# Editing a minibinder against a bacterial DUF4256 protein

An exposed β-strand edge poses two chemical problems at once. Its backbone amides and carbonyls need hydrogen-bond partners in the proper register, while the surrounding side chains, some greasy and some charged, need a complementary surface. The target here, a bacterial DUF4256 domain-containing protein, presented such an edge to a 73-residue minibinder.

Target sequence: MDCSKETPQGRRSLCYDLAAQTSRKEHSPSNNALSMAAEIGANLLDETQYRDLQRVEPFDTKTSSWLLTPEVIRSRGGALFGDRRYDHVFIYHNGADSYYAVRGFRTWLRV

Starting binder sequence: SNTILIVNVDPNKVTILVSSERVSRRVMRKVRLIMEKLSRMRDADVKGMSDEEIVRKYERLKPGVAGLNLRPQ

In silico complex, binder last:
């Protein structure tokens, strides 16, 4: 039977970093947040920076963003992400190897 | 130079906020390079877009972003 091919939304799945990306046997995401940030020369926002930026203007009201994760959390397999719901900023955790259809990342750089 | 770029990569879109109200040629060149790298990694295409089209796609920074104290980790 067909499925008229849903146009692939192709590079949507982003886990946290390369180690997480390569640790999966199946359904590995096609990219990861840290590698993409590095490729463009930018830094993931940490929690403090993320909250500061959210005070400038609301965002992630329907999406979420991987955050630069403290080593104490990452070394135990986790990674942080944030979003904004009910006009309130939330910081969450999940496995670094997780991914979600509407999770991206935010970075900063000086030029 | 103190121009800050905030680059957001969501599944279907890239947004770049620029801390200055005026985007110099140097900053626009960096924005275009970032978009070209992202388009290769996301299988998207900025070929054929003018600088005006790329800038229009990106939001100007809100007041306050230029004052953020951002430091590499």
């Amino acid at each position: 039977m067909d499925c008229s091919k849903e146009t692939p939304q192709g590079r949507r799945s982003l886990c946290y970093d390369l180690a997480a990306q390569t640790s999966r046997k199946e359904h590995s995401p096609s990219n990861n947040a840290l590698s993409m940030a590095a490729e463009i020369g930018a830094n993931l926002l940490d929690e403090t920076q993320y909250r500061d930026l959210q005070r400038v203007e609301p965002f992630d009201t329907k999406t979420s963003s991987w955050l630069l994760t403290p080593e104490v959390i990452r070394s135990r397999g986790g990674a942080l992400f944030g979003d904004r719901r009910y006009d309130h900023v939330f910081i969450y955790h999940n496995g670094a190897d997780s991914y979600y259809a509407v999770r991206g990342f935010r970075t900063w750089l000086r030029v | 130079s103190n121009t800050i770029l905030i680059v957001n990569v969501d599944p279907n879109k890239v947004t770049i906020l620029v801390s200055s109200e005026r985007v110099s040629r140097r900053v626009m060149r960096k924005v275009r390079l970032i978009m070209e790298k992202l388009s290769r990694m996301r299988d998207a295409d900025v070929k054929g877009m003018s600088d005006e089209e790329i800038v229009r796609k990106y939001e100007r920074l809100k007041p306050g972003v230029a004052g953020l104290n951002l430091r590499p980790q």

All structures and outcomes described here were predicted by computation, and none was measured.

In the starting design, the binder's first strand paired with the target's last, with binder Thr3, Leu5, Val7 and Val9 making backbone hydrogen bonds to target Val111, Leu109, Thr107 and Phe105, respectively. The binder's first helix covered target Met36, Glu39 and Ile40, and its tail lay across target Gln49 and Trp108. This design was the first lead, and each variant was made from the current lead.

## Design 1: Lys62 to Asn

After Lys62 to Asn, the binder was predicted to hold the target about as tightly as the current lead did. The loop lysine had rested against target Val56 and formed a salt bridge with target Glu57. Asparagine made only a hydrogen bond to Glu57, but binder Arg60 took over the salt bridge, which may have compensated. The lead was unchanged.

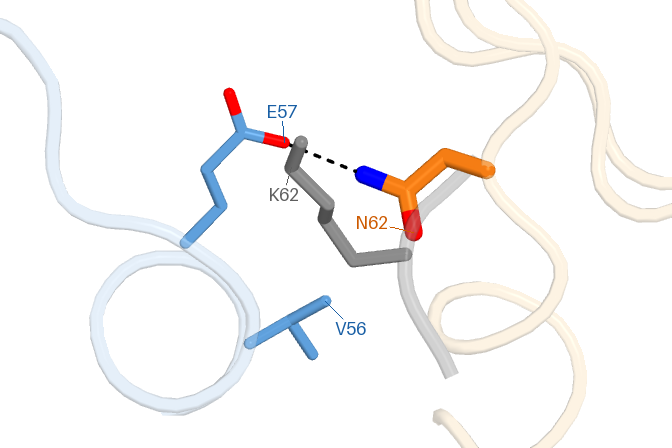
Lys62 to Asn, with the old side chain gray, the new one orange, and target Val56 and Glu57 blue. Throughout, dashed lines are the polar contacts of just the one model drawn; the text goes by what most predictions agree on, which may be fewer bonds.

## Design 2: Gly64 to Leu

The prediction for Gly64 to Leu was a neutral change. This helical glycine had only grazed target Val56, whereas leucine settled against it, and binder Tyr58 gained a hydrogen bond to target Glu57. The added contacts brought no evident advantage, and the edit was set aside.

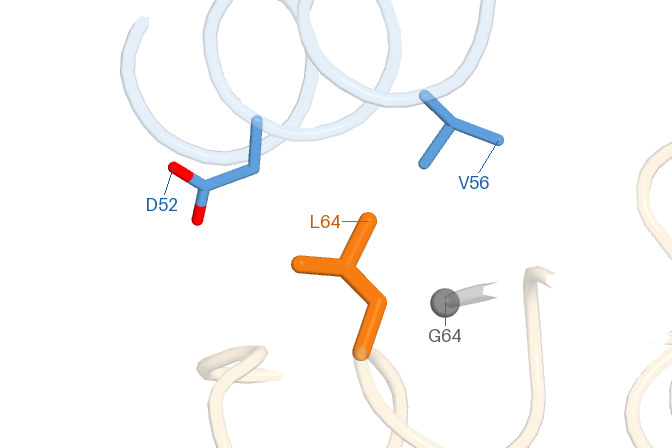
Gly64 to Leu beside target Asp52 and Val56.

## Design 3: Val7 to Ile and Asn12 to Asp

With Val7 to Ile and Asn12 to Asp, the binder was expected to rank alongside the current lead. Isoleucine, β-branched like valine, preserved the strand's bonds to target Thr107 and its contact with target Ile40. In the following loop, aspartate lost asparagine's hydrogen bond to target Arg12 and formed no salt bridge, despite its complementary charge. Neither edit was kept.

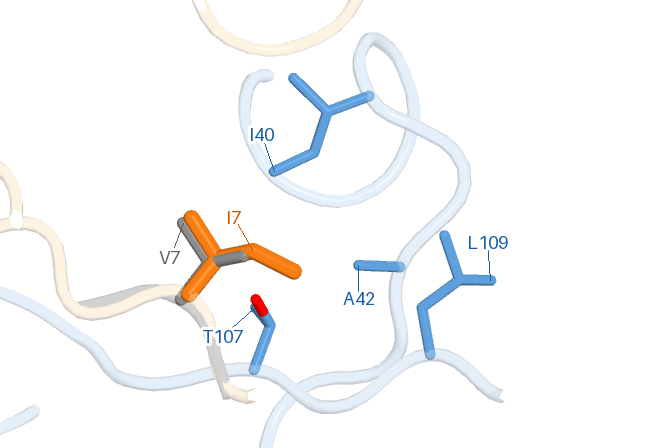
Val7 to Ile among target Ile40, Ala42, Thr107 and Leu109.

## Design 4: Thr3 to Val

After Thr3 to Val, the modelled grip on the target matched that of the current lead. Both residues, similar in shape, touched target Val111 and paired with its backbone, suggesting that the hydroxyl mattered little at this end of the strand. Threonine stayed.

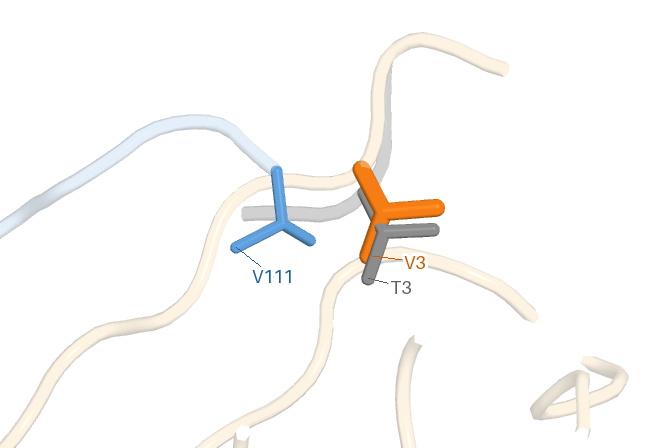
Thr3 to Val next to target Val111.

## Design 5: Arg42 to Glu

The computed result for Arg42 to Glu was neutral. Arginine in this loop had leaned on target Met36, while glutamate formed a salt bridge with target Arg12 instead. Surface salt bridges often barely repay the cost of displacing water, which may explain the even trade. The edit was not adopted.

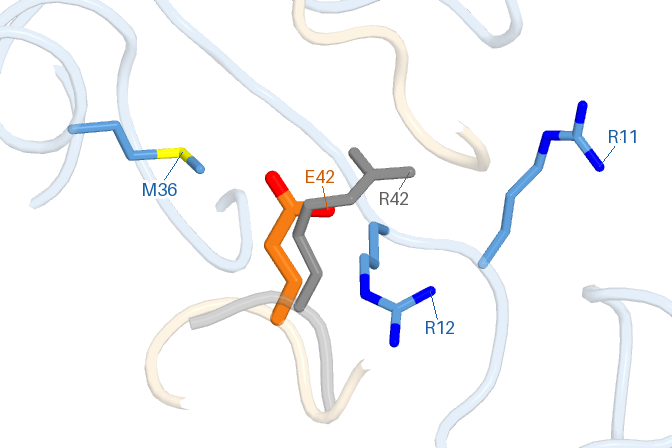
Arg42 to Glu with target Arg11, Arg12 and Met36.

## Design 6: Arg71 to Leu

With Arg71 to Leu, the binder was predicted to rank level with the current lead. The tail arginine had only brushed the target, whereas leucine lay against target Trp108 and Arg110. However, the binder shifted and its Gln73 left target Leu68, perhaps cancelling the benefit. Arginine was retained.

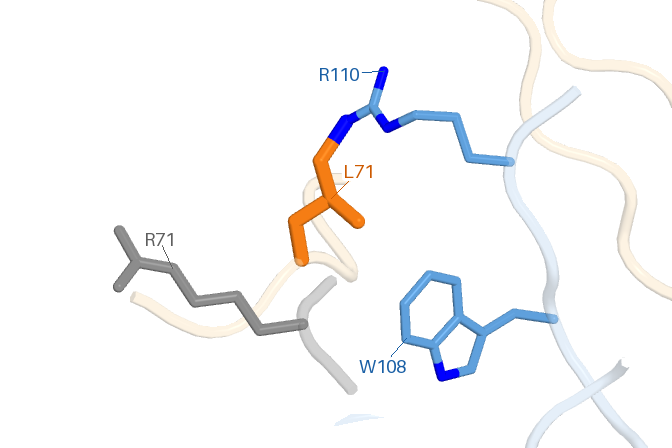
Arg71 to Leu beside target Trp108 and Arg110.

## Design 7: Pro11 to Tyr

After Pro11 to Tyr, predicted binding was about as tight as in the current lead. Tyrosine kept the loop proline's contacts with target Ala101 and Val102, reached target Thr63, and made a backbone hydrogen bond to target Arg12. The contacts did not explain why this larger footprint gained nothing, and proline stayed.

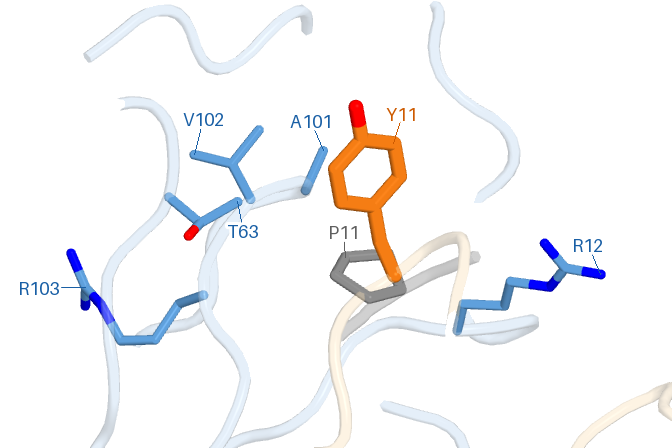
Pro11 to Tyr among target Arg12, Thr63, Ala101 and Val102.

## Design 8: Arg71 to Lys

In the prediction, Arg71 to Lys amounted to a neutral change. Lysine preserved the charge and, where arginine had made little contact, its backbone bonded to target Gln49. Elsewhere, binder Arg26 replaced Thr3 and Val27 against target Val111. Contacts seemed merely to have been redistributed, and the lead stood.

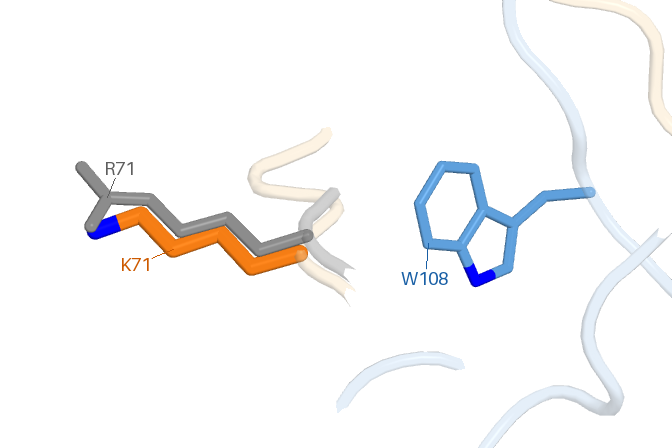
Arg71 to Lys near target Trp108.

## Design 9: Asn12 to Gly and Lys62 to Asn

With Asn12 to Gly and Lys62 to Asn, the binder was predicted to rank above the current lead, and both edits were carried forward. Glycine gave up the hydrogen bond to target Arg12, while Asn62 again replaced a salt bridge to target Glu57 with a hydrogen bond. Binder Asp10 gained a salt bridge with target Arg106, and binder Arg26 and Asp43 met target Val111 and Met36, respectively.

Because Asn62 alone had been neutral, the gain appeared to need Gly12, by itself or in combination. Glycine permits unusual backbone angles and may have relaxed the loop. The Asp10 salt bridge was an insufficient explanation, since it had also appeared in designs 2 and 3.

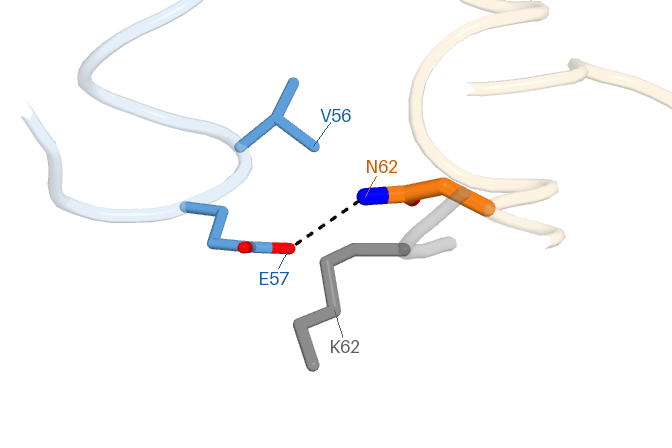
Lys62 to Asn beside target Val56 and Glu57.

## Design 10: Val9 to Met and Leu70 to Val

After Val9 to Met and Leu70 to Val, the binder was predicted to hold on far more loosely than the current lead did. Methionine preserved the strand's pairing and contact with target Phe105. In the tail, however, the shorter valine lost leucine's contacts with target Gln49 and Trp108 and its backbone hydrogen bond to target Arg110, and binder Gln73 also came away. A released tail was the likelier cause, although the edits were not tested separately. Both were discarded.

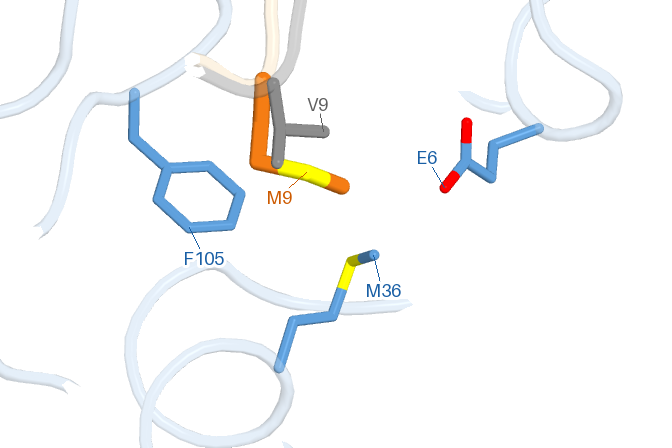
Val9 to Met with target Glu6, Met36 and Phe105.

## Design 11: Pro11 to Ser and Gln73 to Arg

The prediction for Pro11 to Ser and Gln73 to Arg was a setback. Proline had nestled against target Val102 and Arg103, whereas serine offered a hydrogen bond to the backbone of target Ala101. At the binder's terminus, arginine kept glutamine's contact with target Leu68 but lost that with target Asp46. Either a more flexible loop or the altered tail could have been responsible, and neither edit was kept.

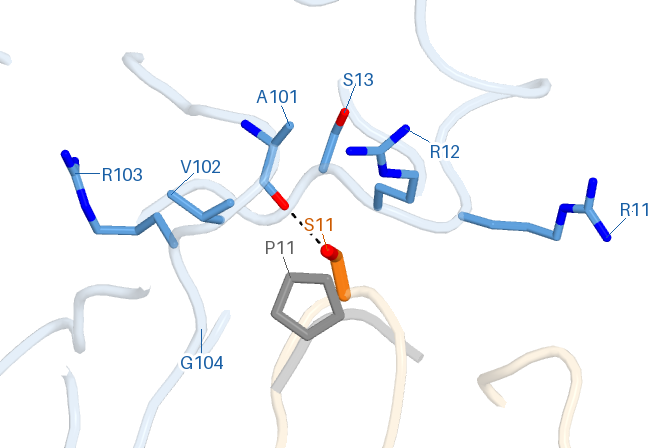
Pro11 to Ser near target Arg12, Ala101, Val102 and Arg103.

## Design 12: Leu5 to His and Arg42 to Thr

With Leu5 to His and Arg42 to Thr, the binder was expected to rank far below the current lead. It could not be placed reliably on the target, so its new contacts were unknown. Binder Leu5 had sat against target Leu109 and Val111, while binder Arg42 had scarcely reached target Arg12. A polar ring in that greasy stretch of strand was the more plausible, though unproven, cause. Both edits were dropped.

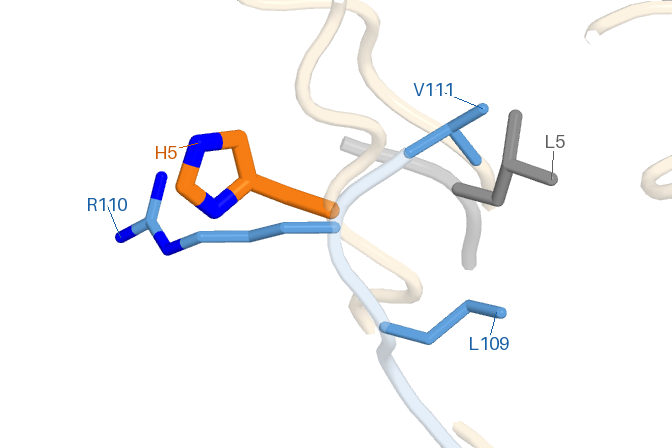
Leu5 to His, overlaid on the earlier design's pose, with target Leu109, Arg110 and Val111.

## Design 13: Lys37 to Gly and Arg42 to Lys

After Lys37 to Gly and Arg42 to Lys, computed binding was much weaker than in the current lead, and no dependable arrangement of the complex emerged. Binder Lys37 had lain across target Glu39 and Ile40 and bonded to the Glu39 backbone. Glycine would remove those contacts and could destabilize the first helix. That seemed more damaging than the conservative swap at the lightly engaged position 42, but the two were not separated. The lead was unchanged.

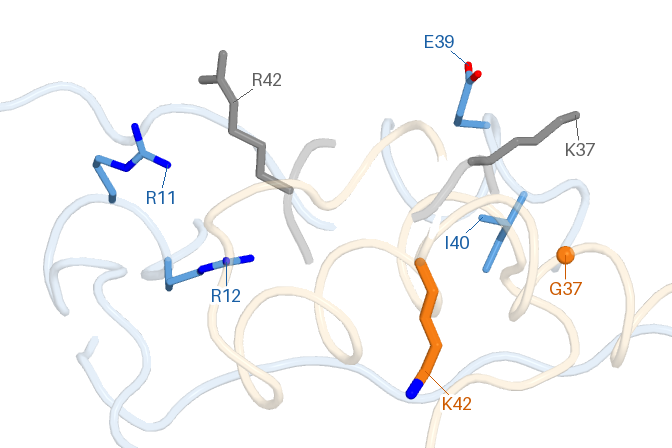
Lys37 to Gly and Arg42 to Lys, overlaid on the earlier design's pose, with target Arg11, Arg12, Glu39 and Ile40.

## Design 14: Arg42 to Gly

The computed result for Arg42 to Gly was an improvement, and this design became the current lead. Arginine had only skimmed target Arg12, and glycine made no lasting contact, so no new interaction explained the gain. Removing a positive charge near that target arginine may have helped. Yet glutamate had been neutral in the starting design, so glycine's backbone freedom just beyond the helix was perhaps the better explanation.

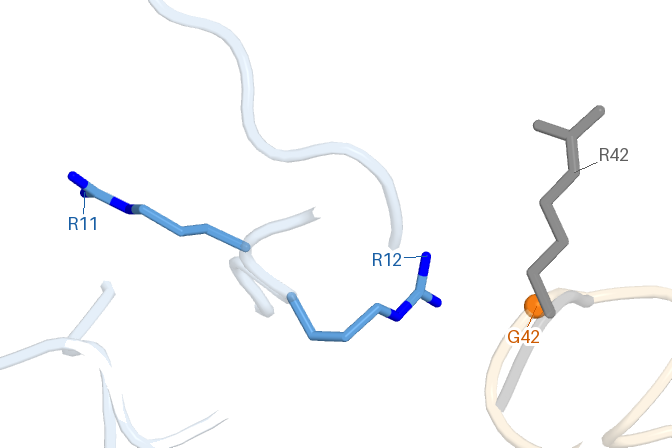
Arg42 to Gly near target Arg11 and Arg12.

## Design 15: Arg26 to Lys and Gln73 to Gly

With Arg26 to Lys and Gln73 to Gly, the binder was predicted to rank alongside the current lead. In the first helix, lysine still touched target Val111 but lost arginine's hydrogen bond to its backbone. The terminal glycine gave up a hydrogen bond to target Asp46 and most contact with target Leu68. These peripheral bonds appeared dispensable, but the edits were not retained.

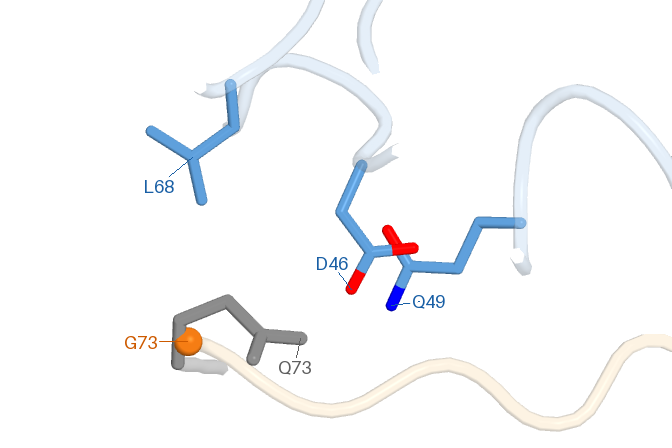
Gln73 to Gly with target Asp46, Gln49 and Leu68.

## Design 16: Pro72 to Ile

After Pro72 to Ile, the binder was expected to hold on about as firmly as the current lead did. Both residues rested on target Trp108, suggesting that another nonpolar side chain could stand in for the proline ring in this part of the tail. Proline stayed.

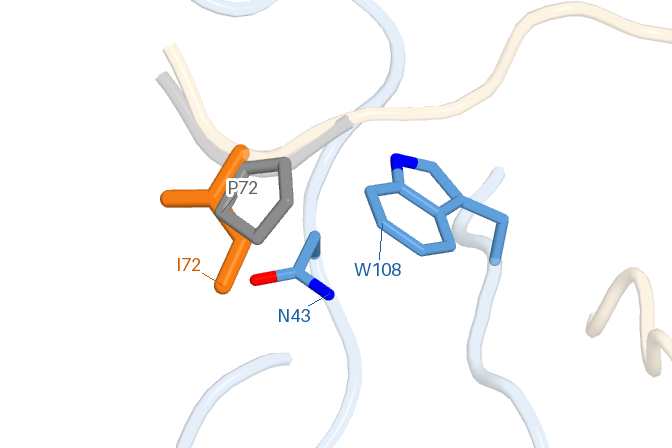
Pro72 to Ile beside target Asn43 and Trp108.

## Design 17: Leu5 to Asp and Ile34 to Val

The prediction for Leu5 to Asp and Ile34 to Val was a large setback, with no trustworthy placement of the binder. Binder Leu5 and Ile34 had converged on target Leu109 from strand and helix, with Ile34 also touching target Ile40. Burying a carboxylate there would be costly, and valine would thin the helix's cover. The parallel with design 12 implicated the loss of Leu5 without isolating it. Both edits were discarded.

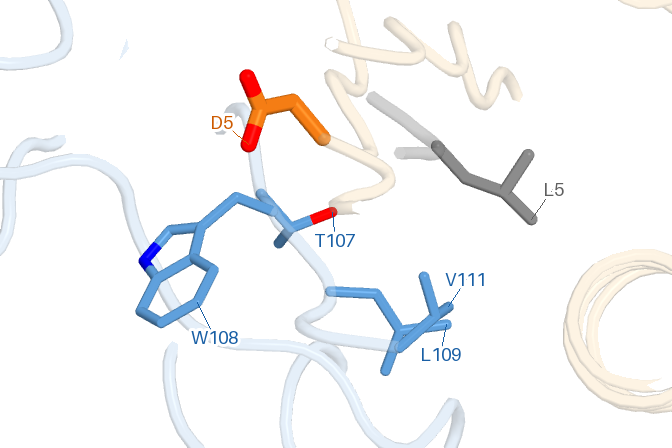
Leu5 to Asp among target Thr107, Trp108, Leu109 and Val111.

## Design 18: Val9 to Arg

With Val9 to Arg, the binder's predicted rank was level with the current lead, and the edit was not kept. Arginine preserved valine's pairing and contact with target Phe105, reached target Leu14, and bonded to the backbone of target Arg12. This tolerance of a long side chain strengthened the inference that design 10 had suffered mainly from losing Leu70.

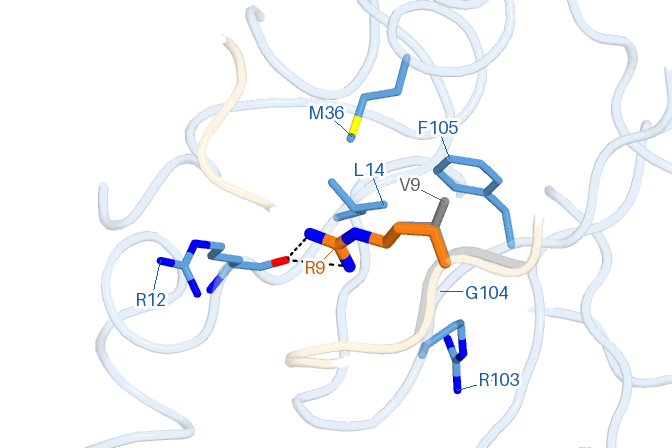
Val9 to Arg with target Arg12, Leu14 and Phe105.

## The final design

Design 14 was the best overall, and its predicted binding ranked far above that of the start. It carried Asn12 to Gly, Arg42 to Gly and Lys62 to Asn, all in loops.

Final binder sequence: SNTILIVNVDPGKVTILVSSERVSRRVMRKVRLIMEKLSRMGDADVKGMSDEEIVRKYERLNPGVAGLNLRPQ

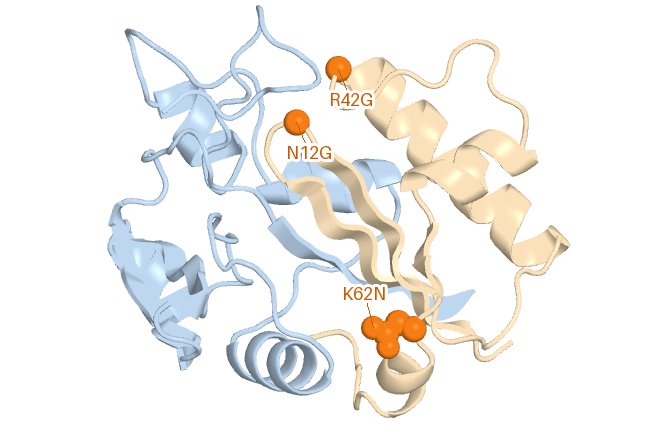
The whole final complex, with the target pale blue, the binder pale orange, and side chains that differ from the start as orange spheres.

## What this target wants from a binder

The predictions favored a strand paired with the target's edge through binder positions 3, 5, 7 and 9. Leucine at position 5 suited target Leu109 and Val111, β-branched residues served at 3 and 7, and position 9 accepted even arginine. On one flank, binder Ile34, Lys37, Leu38 and Met41 laid nonpolar surface over the target helix around Ile40, with lysine adding a hydrogen bond. On the other, binder Ile6, Leu68, Leu70 and a nonpolar residue at 72 covered the patch around target Leu53 and Trp108.

In the loops near target Arg12, the predictions favored glycine at binder position 42 and, in the company of Asn62, at position 12. Extra contacts around the rim generally earned nothing. The changes to avoid, each inferred from paired edits, were a polar or charged residue at binder position 5, glycine at 37, a shorter side chain at 70 and, less certainly, serine at 11 together with arginine at 73.